# Designing a nanobody against a haloacid dehalogenase

The target is a haloacid dehalogenase from Chloroflexota, and the sequence here may be one domain of it. The binding site spans helices, strands and loops, mixing hydrophobic and charged side chains.

Target sequence: MAIHAVIFDLGGTLIDWPDWDEDVLRRWGLSYDYLRAKAPDRDWPAKECYVDAMRGAELAHWQRVNTIQASATPEEVLQEGFQTLGCTVSDAELRIALDGYGQAVNGWAMVFPDAVPTLLSLRKQGYRIGLLSNTWWAAAWHNSDLATHGLDSLLDVVLYTSELPHSKPHPEVFRIVSKLLEVDPSECIMVGDRLVDDVSGALGAGMRGIWKKTPYPWPEPAHIQPTAIITHLAELLPLLETLNMQ

Starting nanobody: QVQLVESGGGLVQAGGSLRLSCAASRRIISRLAMAWFRQAPGKEREFVAKISSDGSSTTYGDSVKGRFTISRDNAEYLVYLQMDSLKPEDTAVYYCAAIYGFGRFNRERQFDYWGQGTQVTVSS

The predicted pose of the binder on its target:
Amino acid sequence: MAIHAVIFDLGGTLIDWPDWDEDVLRRWGLSYDYLRAKAPDRDWPAKECYVDAMRGAELAHWQRVNTIQASATPEEVLQEGFQTLGCTVSDAELRIALDGYGQAVNGWAMVFPDAVPTLLSLRKQGYRIGLLSNTWWAAAWHNSDLATHGLDSLLDVVLYTSELPHSKPHPEVFRIVSKLLEVDPSECIMVGDRLVDDVSGALGAGMRGIWKKTPYPWPEPAHIQPTAIITHLAELLPLLETLNMQ
Amino acid sequence: QVQLVESGGGLVQAGGSLRLSCAASRRIISRLAMAWFRQAPGKEREFVAKISSDGSSTTYGDSVKGRFTISRDNAEYLVYLQMDSLKPEDTAVYYCAAIYGFGRFNRERQFDYWGQGTQVTVSS
Repeated sequence: MAIHAVIFDLGGTLIDWPDWDEDVLRRWGLSYDYLRAKAPDRDWPAKECYVDAMRGAELAHWQRVNTIQASATPEEVLQEGFQTLGCTVSDAELRIALDGYGQAVNGWAMVFPDAVPTLLSLRKQGYRIGLLSNTWWAAAWHNSDLATHGLDSLLDVVLYTSELPHSKPHPEVFRIVSKLLEVDPSECIMVGDRLVDDVSGALGAGMRGIWKKTPYPWPEPAHIQPTAIITHLAELLPLLETLNMQ
Repeated sequence: QVQLVESGGGLVQAGGSLRLSCAASRRIISRLAMAWFRQAPGKEREFVAKISSDGSSTTYGDSVKGRFTISRDNAEYLVYLQMDSLKPEDTAVYYCAAIYGFGRFNRERQFDYWGQGTQVTVSS
């Protein structure tokens, strides 16, 4: 079956967040500073406690994604962090905390140099293009990054699991993206840096899957056989032309 | 099961304004993109407007751009369609609809959840 749609993961595939391990703690700290400034009448926990609790909630979310393919909204993640802190927060306080984190992470993402040229070339050849990202972040935060890097106008469908009932590799999220693209799953190919989430998820939904390898040590179970392996997005269009000739 | 109920329809003179509301029965609506469609007598349903689940992205049909505004209040499980500068050709039954995800295609068949509709009549 010929390929008519290409679906991309976001992080590690089209964009990345430089120095993640170092910067994520600093950005949670910035979000705390915003919270203190905008809600000064409350006795908030110390910054270190806040950062630890919110980072812990974030990591717990990823554990649930990895084990049961759960999804979460940004509100749910921050509420879990506040629960760890023993804080009951109003809707208004939660909104301020969310705004603080959204501002703290704004401008952090960097686009891979070949992302925009690759998407442009795929569109020129008539491919429909989707995005399917495991994230707890608000759509607005990611959409701001897409707009900043000129990606938003190049995507026909954008799907964040913070707005879905499940996360990759659950087959339902792949079926939703193919429905929105109006292309049968057998005509779709997923491109992502995670062999389990992206490639096995796509294969399980009746799609093909390209593994874009990165230096990050994601799990690599041997039983998952990608359709192809690339290291740079620029390899993608020639590969698709070869696959469609077969 | 998500249930959607439209209200705010009625009779209005050309050049007037009307605000439609769509109430949802479940909190899950806050994860759904929401849309308005309309169906004039003897015609197929036409896309009017769509809004992403968090309200950050909107799309409008060409015939209503600049005149209609879609918005949402997720705390109250409500979606609105503000209709200004109404024309007789805006006369239709207006339907609220919902789907997971947000894309550039606005086909009726993509939407999983639908309301019963509310009549809007624009007199000349």

All structures and outcomes here come from computation, not from measurement. Each variant is compared with the parent sequence, the best design up to that point. Numbering is sequential along each chain, and residues belong to the nanobody unless marked as the target's.

## CDR3 at the target's strands, with CDR1 and CDR2 positions

Problem: In CDR3, F102 grazes target V157, V158 and L180, while F105 rests against target R128, L181 and E182. Evaluate the effect of F102W with F105G on predicted affinity.

Solution: Predicted affinity decreases, and the parent sequence stays. W102 forms a backbone-to-backbone hydrogen bond with target V158, but G105 only brushes target E182. Losing the phenyl ring's packing probably costs more than the new bond returns.

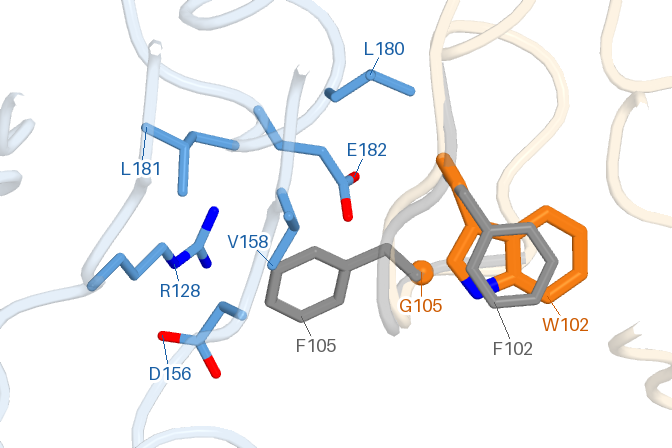
F105G and F102W beside target R128, D156, V158, L180, L181 and E182, with old side chains gray, new ones orange and target residues blue. Only one of the repeated predictions is pictured each time, with dashes for its possible hydrogen bonds; some don't hold up in repeat predictions, and the text doesn't count them.

Problem: T58 in CDR2 has no lasting target contact, and F102 touches the target only lightly. Is it true that T58I with F102W would leave binding unaffected?

Solution: No, binding is predicted to rise, and both changes enter the parent sequence. I58 makes no lasting contact either, while W102 again pairs with the backbone of target V158. That pairing may anchor CDR3, though neither change is tested alone. The result also points to F105G as the previous variant's liability.

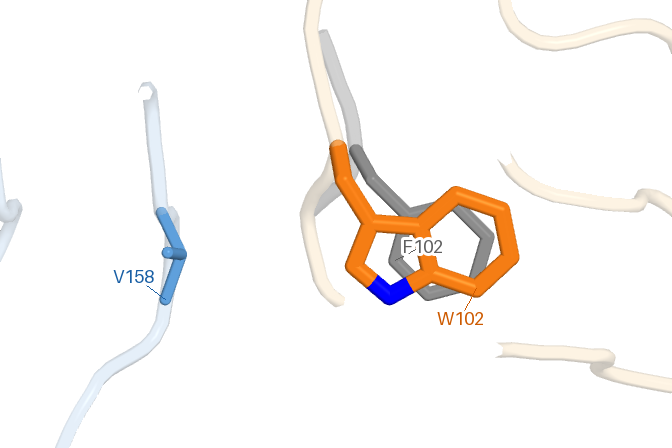
F102W beside target V158.

Problem: S30 in CDR1 has no stable partner on the target. Might the S30G variant be expected to bind more poorly?

Solution: No, predicted binding is similar, and S30 stays. Glycine finds no partner either, so the interface apparently has little to lose here.

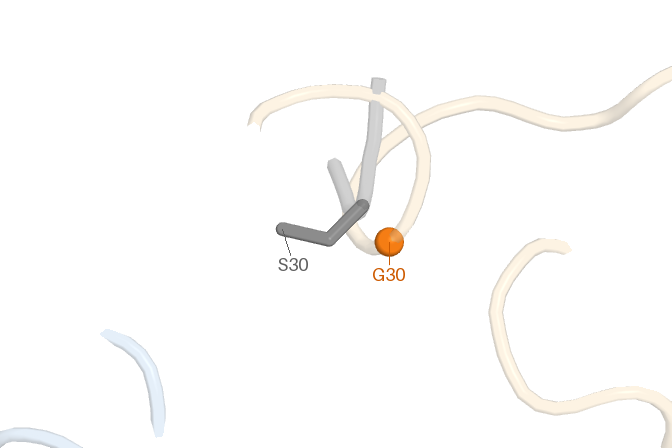
S30G, with no target residue near enough to draw.

## The charged and aromatic side chains of CDR3

Problem: R109 forms a salt bridge with target E182, and D112 with target K179. Compare the variant carrying R109M and D112Q with the parent sequence: which is predicted to bind more tightly?

Solution: The parent sequence does in the prediction, by a wide margin, and it stays. M109 only skims target K179 and E182, Q112 has no lasting contact, and Q110 loses its backbone hydrogen bond to target K179. Charge pairing likely matters here, though the share of each bridge is unknown.

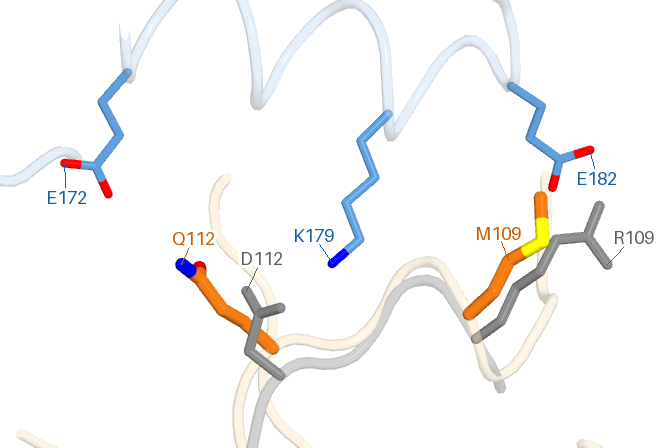
R109M and D112Q beside target E172, K179 and E182.

Problem: Y100 lies against target L164, P165 and I176. Is the Y100K variant predicted to bind more strongly?

Solution: No, its predicted binding is comparable, and Y100 stays. K100 touches only target L164, and R31 loses hydrogen bonds to target S71 and L164. Lysine's hydrocarbon stem may partly stand in for the ring.

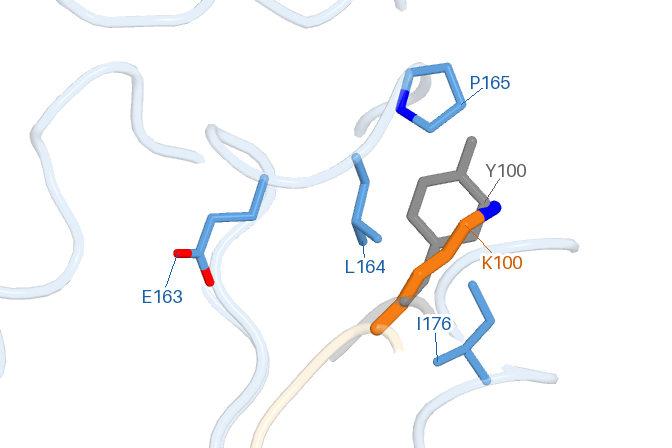
Y100K beside target E163, L164, P165 and I176.

Problem: R107 leans on target E182 and forms a salt bridge with it. Evaluate the effect of R107S on predicted affinity.

Solution: There is no discernible effect on predicted affinity, and R107 stays. S107 hydrogen-bonds to target E182 through both backbone and side chain, which may make up for the lost bridge.

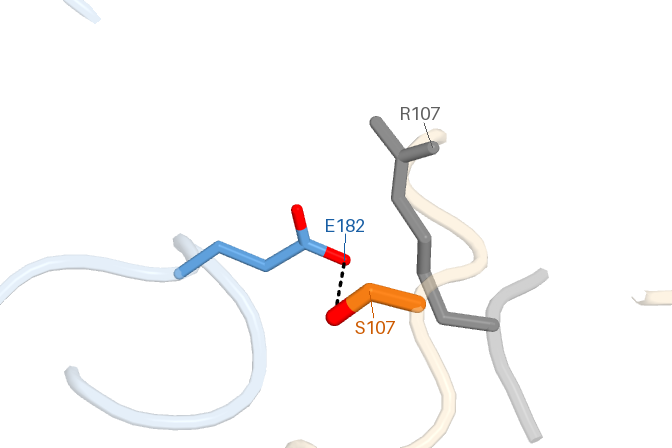
R107S beside target E182.

## CDR2 and the first half of CDR3

Problem: S57 in CDR2 just reaches target N143, and G103 in CDR3 grazes target D156 and V157. Is it true that S57W with G103T would leave binding unaffected?

Solution: No, binding is predicted to rise, and both changes join the parent sequence. W57 spreads over target N143, L146, D152 and V158. T103 sits against target L180 and hydrogen-bonds to its backbone. D54 gains contacts with target A140 and N143, while R31 loses polar contacts. Both larger side chains plausibly fill unused space, and either could be responsible.

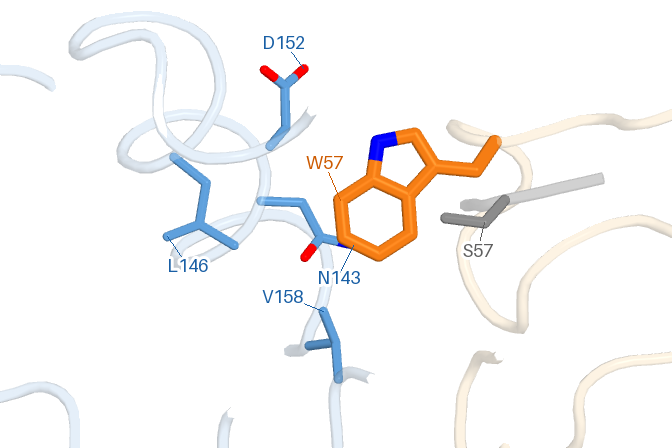
S57W beside target N143, L146, D152 and V158.

Problem: S30 now brushes target E163, and S56 in CDR2 hydrogen-bonds to target N143. Might the variant with S30A and S56D be expected to bind more poorly?

Solution: Yes, poorer binding is expected, and neither change is kept. A30 still brushes target E163, but D56 loses hold of target N143, and Q110 loses its backbone bond to target K179. S56D is the likelier cause, since aspartate cannot donate a hydrogen bond as serine's hydroxyl can, and position 30 tolerates glycine.

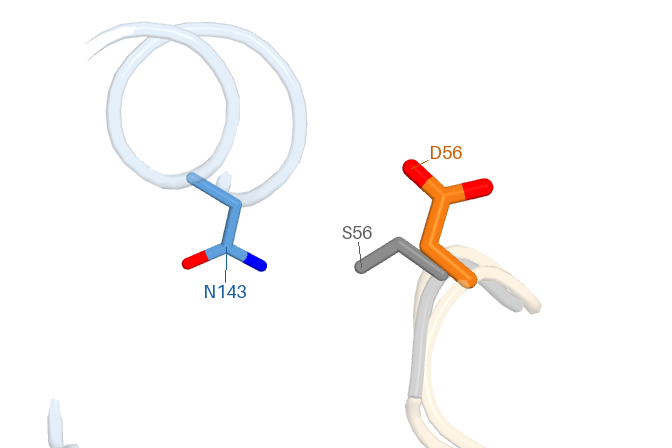
S56D beside target N143.

Problem: S53 in CDR2 hydrogen-bonds to target E163, and Y100 now rests on target E163 and L164. Compare the variant carrying S53I and Y100F with the parent sequence: which is predicted to bind more tightly?

Solution: The parent sequence is predicted to bind far more tightly, and it stays. I53 meets target E163 without a hydrogen bond, F100 touches only target L164, and T103 loses its grip on target L180. Since position 100 tolerates lysine in an earlier parent sequence, suspicion falls on S53I, which puts a nonpolar group against a carboxylate.

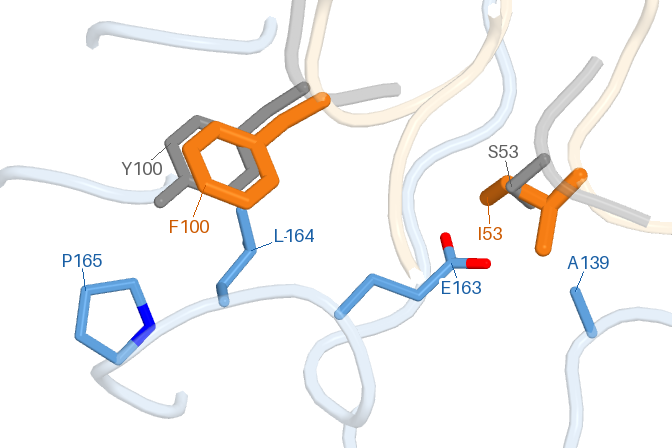
Y100F and S53I beside target A139, E163, L164 and P165.

Problem: I99 in CDR3 makes glancing contact with target L180. Is the I99L variant predicted to bind more strongly?

Solution: No, modelled binding is comparable, and I99 stays. Leucine makes the same light contact, so swapping these similar hydrophobic side chains probably alters little.

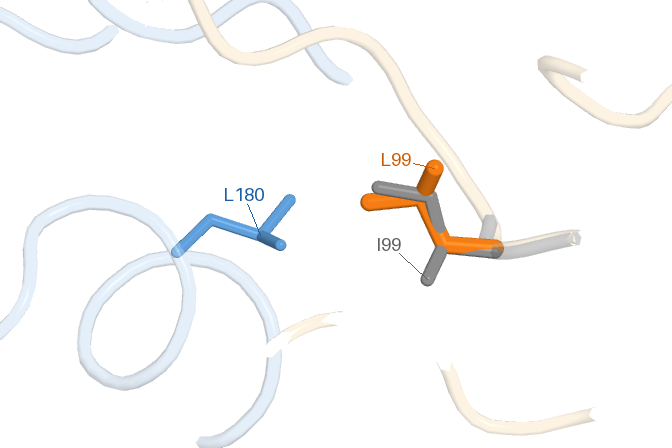
I99L beside target L180.

## CDR3 around target L180 and E182, with CDR2 positions

Problem: T103 sits against target L180 and hydrogen-bonds to its backbone, while R109 forms a salt bridge with target E182. Evaluate the effect of T103I with R109K on predicted affinity.

Solution: Predicted affinity decreases sharply, and neither change is kept. I103 still touches target L180 but has no hydroxyl for the hydrogen bond. K109, though positive, has no lasting contact, perhaps because it lacks arginine's reach. F105 also slips off target L181, and W57 off target D152. Either change could drive the drop.

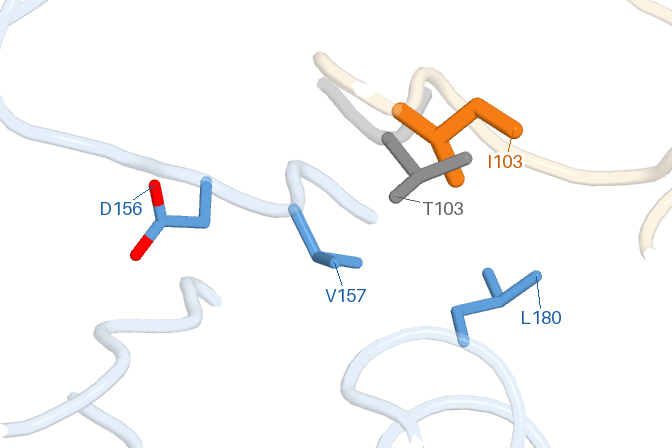
T103I beside target D156, V157 and L180.

Problem: Q110 has a backbone hydrogen bond to target K179, bonds to the backbone of target L180, and both touches and hydrogen-bonds to target E182. Is it true that Q110L would leave binding unaffected?

Solution: No, binding is predicted to rise, and Q110L enters the parent sequence. L110 keeps the backbone bond, gives up the other hydrogen bonds, and nestles against target K179 and E182. The hydrocarbon stems of these charged residues likely offer leucine a nonpolar surface.

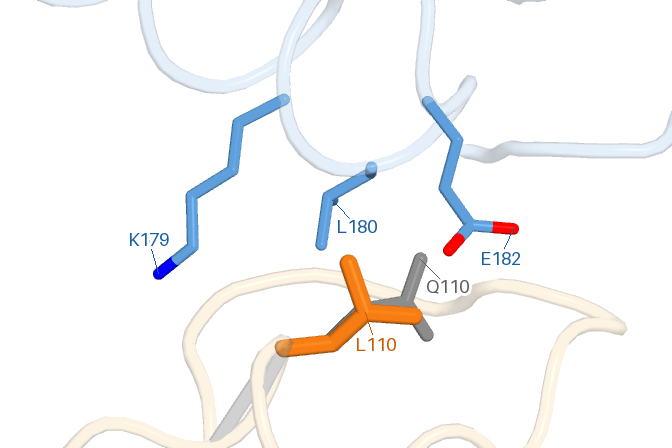
Q110L beside target K179, L180 and E182.

Problem: S53 hydrogen-bonds to target E163, and T103 to the backbone of target L180. Might the variant with S53R and T103R be expected to bind more poorly?

Solution: Yes, much poorer binding is expected, and the parent sequence stays. The variant cannot be placed reliably on the target, so there are no contacts to explain the result. Arginine may be too bulky for one or both positions.

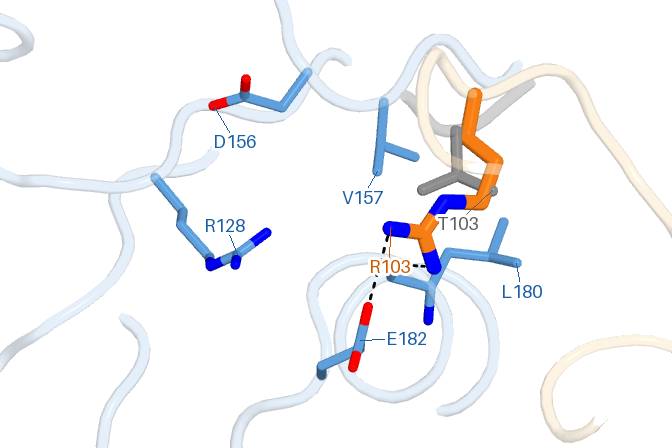
T103R beside target R128, D156, V157, L180 and E182.

Problem: W57 covers target N143, L146, D152 and V158, and F105 lies against target R128, D156, L181 and E182. Compare the variant carrying W57R and F105K with the parent sequence: which is predicted to bind more tightly?

Solution: The parent sequence is far ahead in predicted binding, and it stays. The variant's placement is too uncertain to assign contacts. Both changes trade an aromatic ring for a positive charge, and K105 might be repelled by target R128.

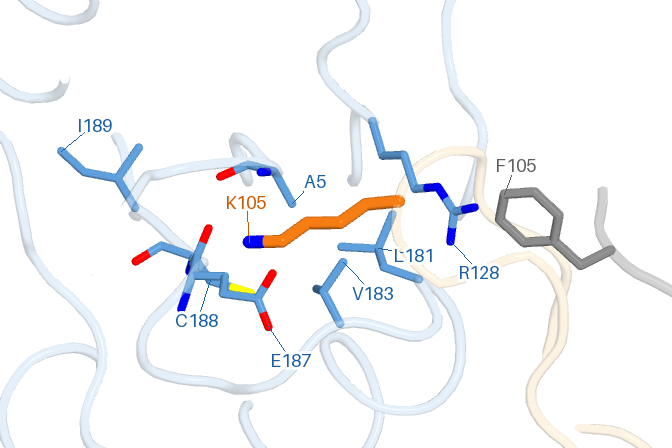
F105K, with the variant laid onto the earlier design's pose, beside target residues including R128, L181 and V183.

Problem: W57 covers the patch around target L146, and R107 forms a salt bridge with target E182. Is the variant with W57R and R107S predicted to bind more strongly?

Solution: No, its predicted binding is comparable, and neither change is kept. R57 hydrogen-bonds to target N143 and lies against target V158, while S107 only skims target E182. Arginine's long side chain seems an adequate substitute at 57, which implicates F105K in the previous variant.

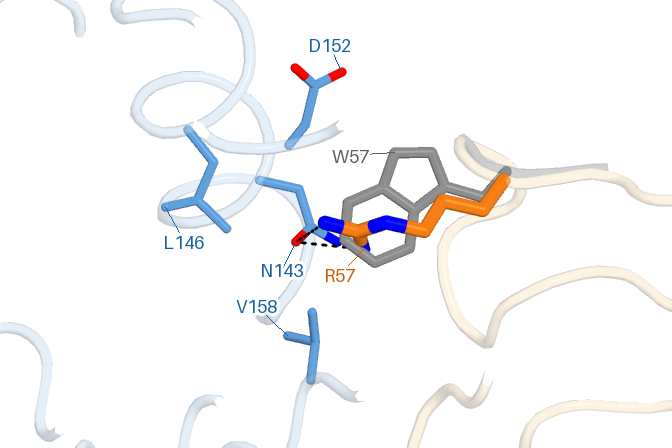
W57R beside target N143, L146, D152 and V158.

## The whole interface

The best design carries S57W, T58I, F102W, G103T and Q110L. It is predicted to bind far better than the start, with a confidently modelled interface.

Final nanobody: QVQLVESGGGLVQAGGSLRLSCAASRRIISRLAMAWFRQAPGKEREFVAKISSDGSWITYGDSVKGRFTISRDNAEYLVYLQMDSLKPEDTAVYYCAAIYGWTRFNRERLFDYWGQGTQVTVSS

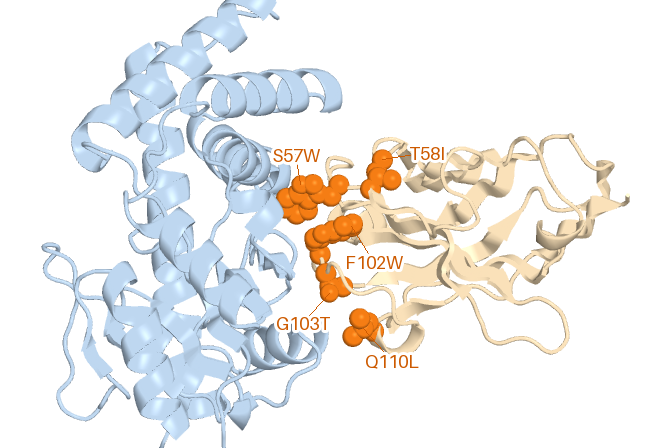
The final complex, with the target pale blue, the nanobody pale orange and side chains that differ from the start as orange spheres.

The predictions favor a CDR3 that pairs backbones with the target, W102 with target V158 and R104 with target D156. They favor an aromatic ring at 105, a small hydrogen-bond donor at 103, and leucine at 110, the only gain traced to a single change. R109 and D112 are best kept to pair with target E182 and K179. In CDR2, they favor serines at 53 and 56, facing target E163 and N143, and a large side chain at 57. Positions 30, 99, 100 and 107 each tolerate at least one substitution.

The predictions argue against glycine or lysine at 105, bulky replacements at 53 and 103, aspartate at 56, and breaking the salt bridges at 109 and 112, although each of these warnings is inferred from paired changes.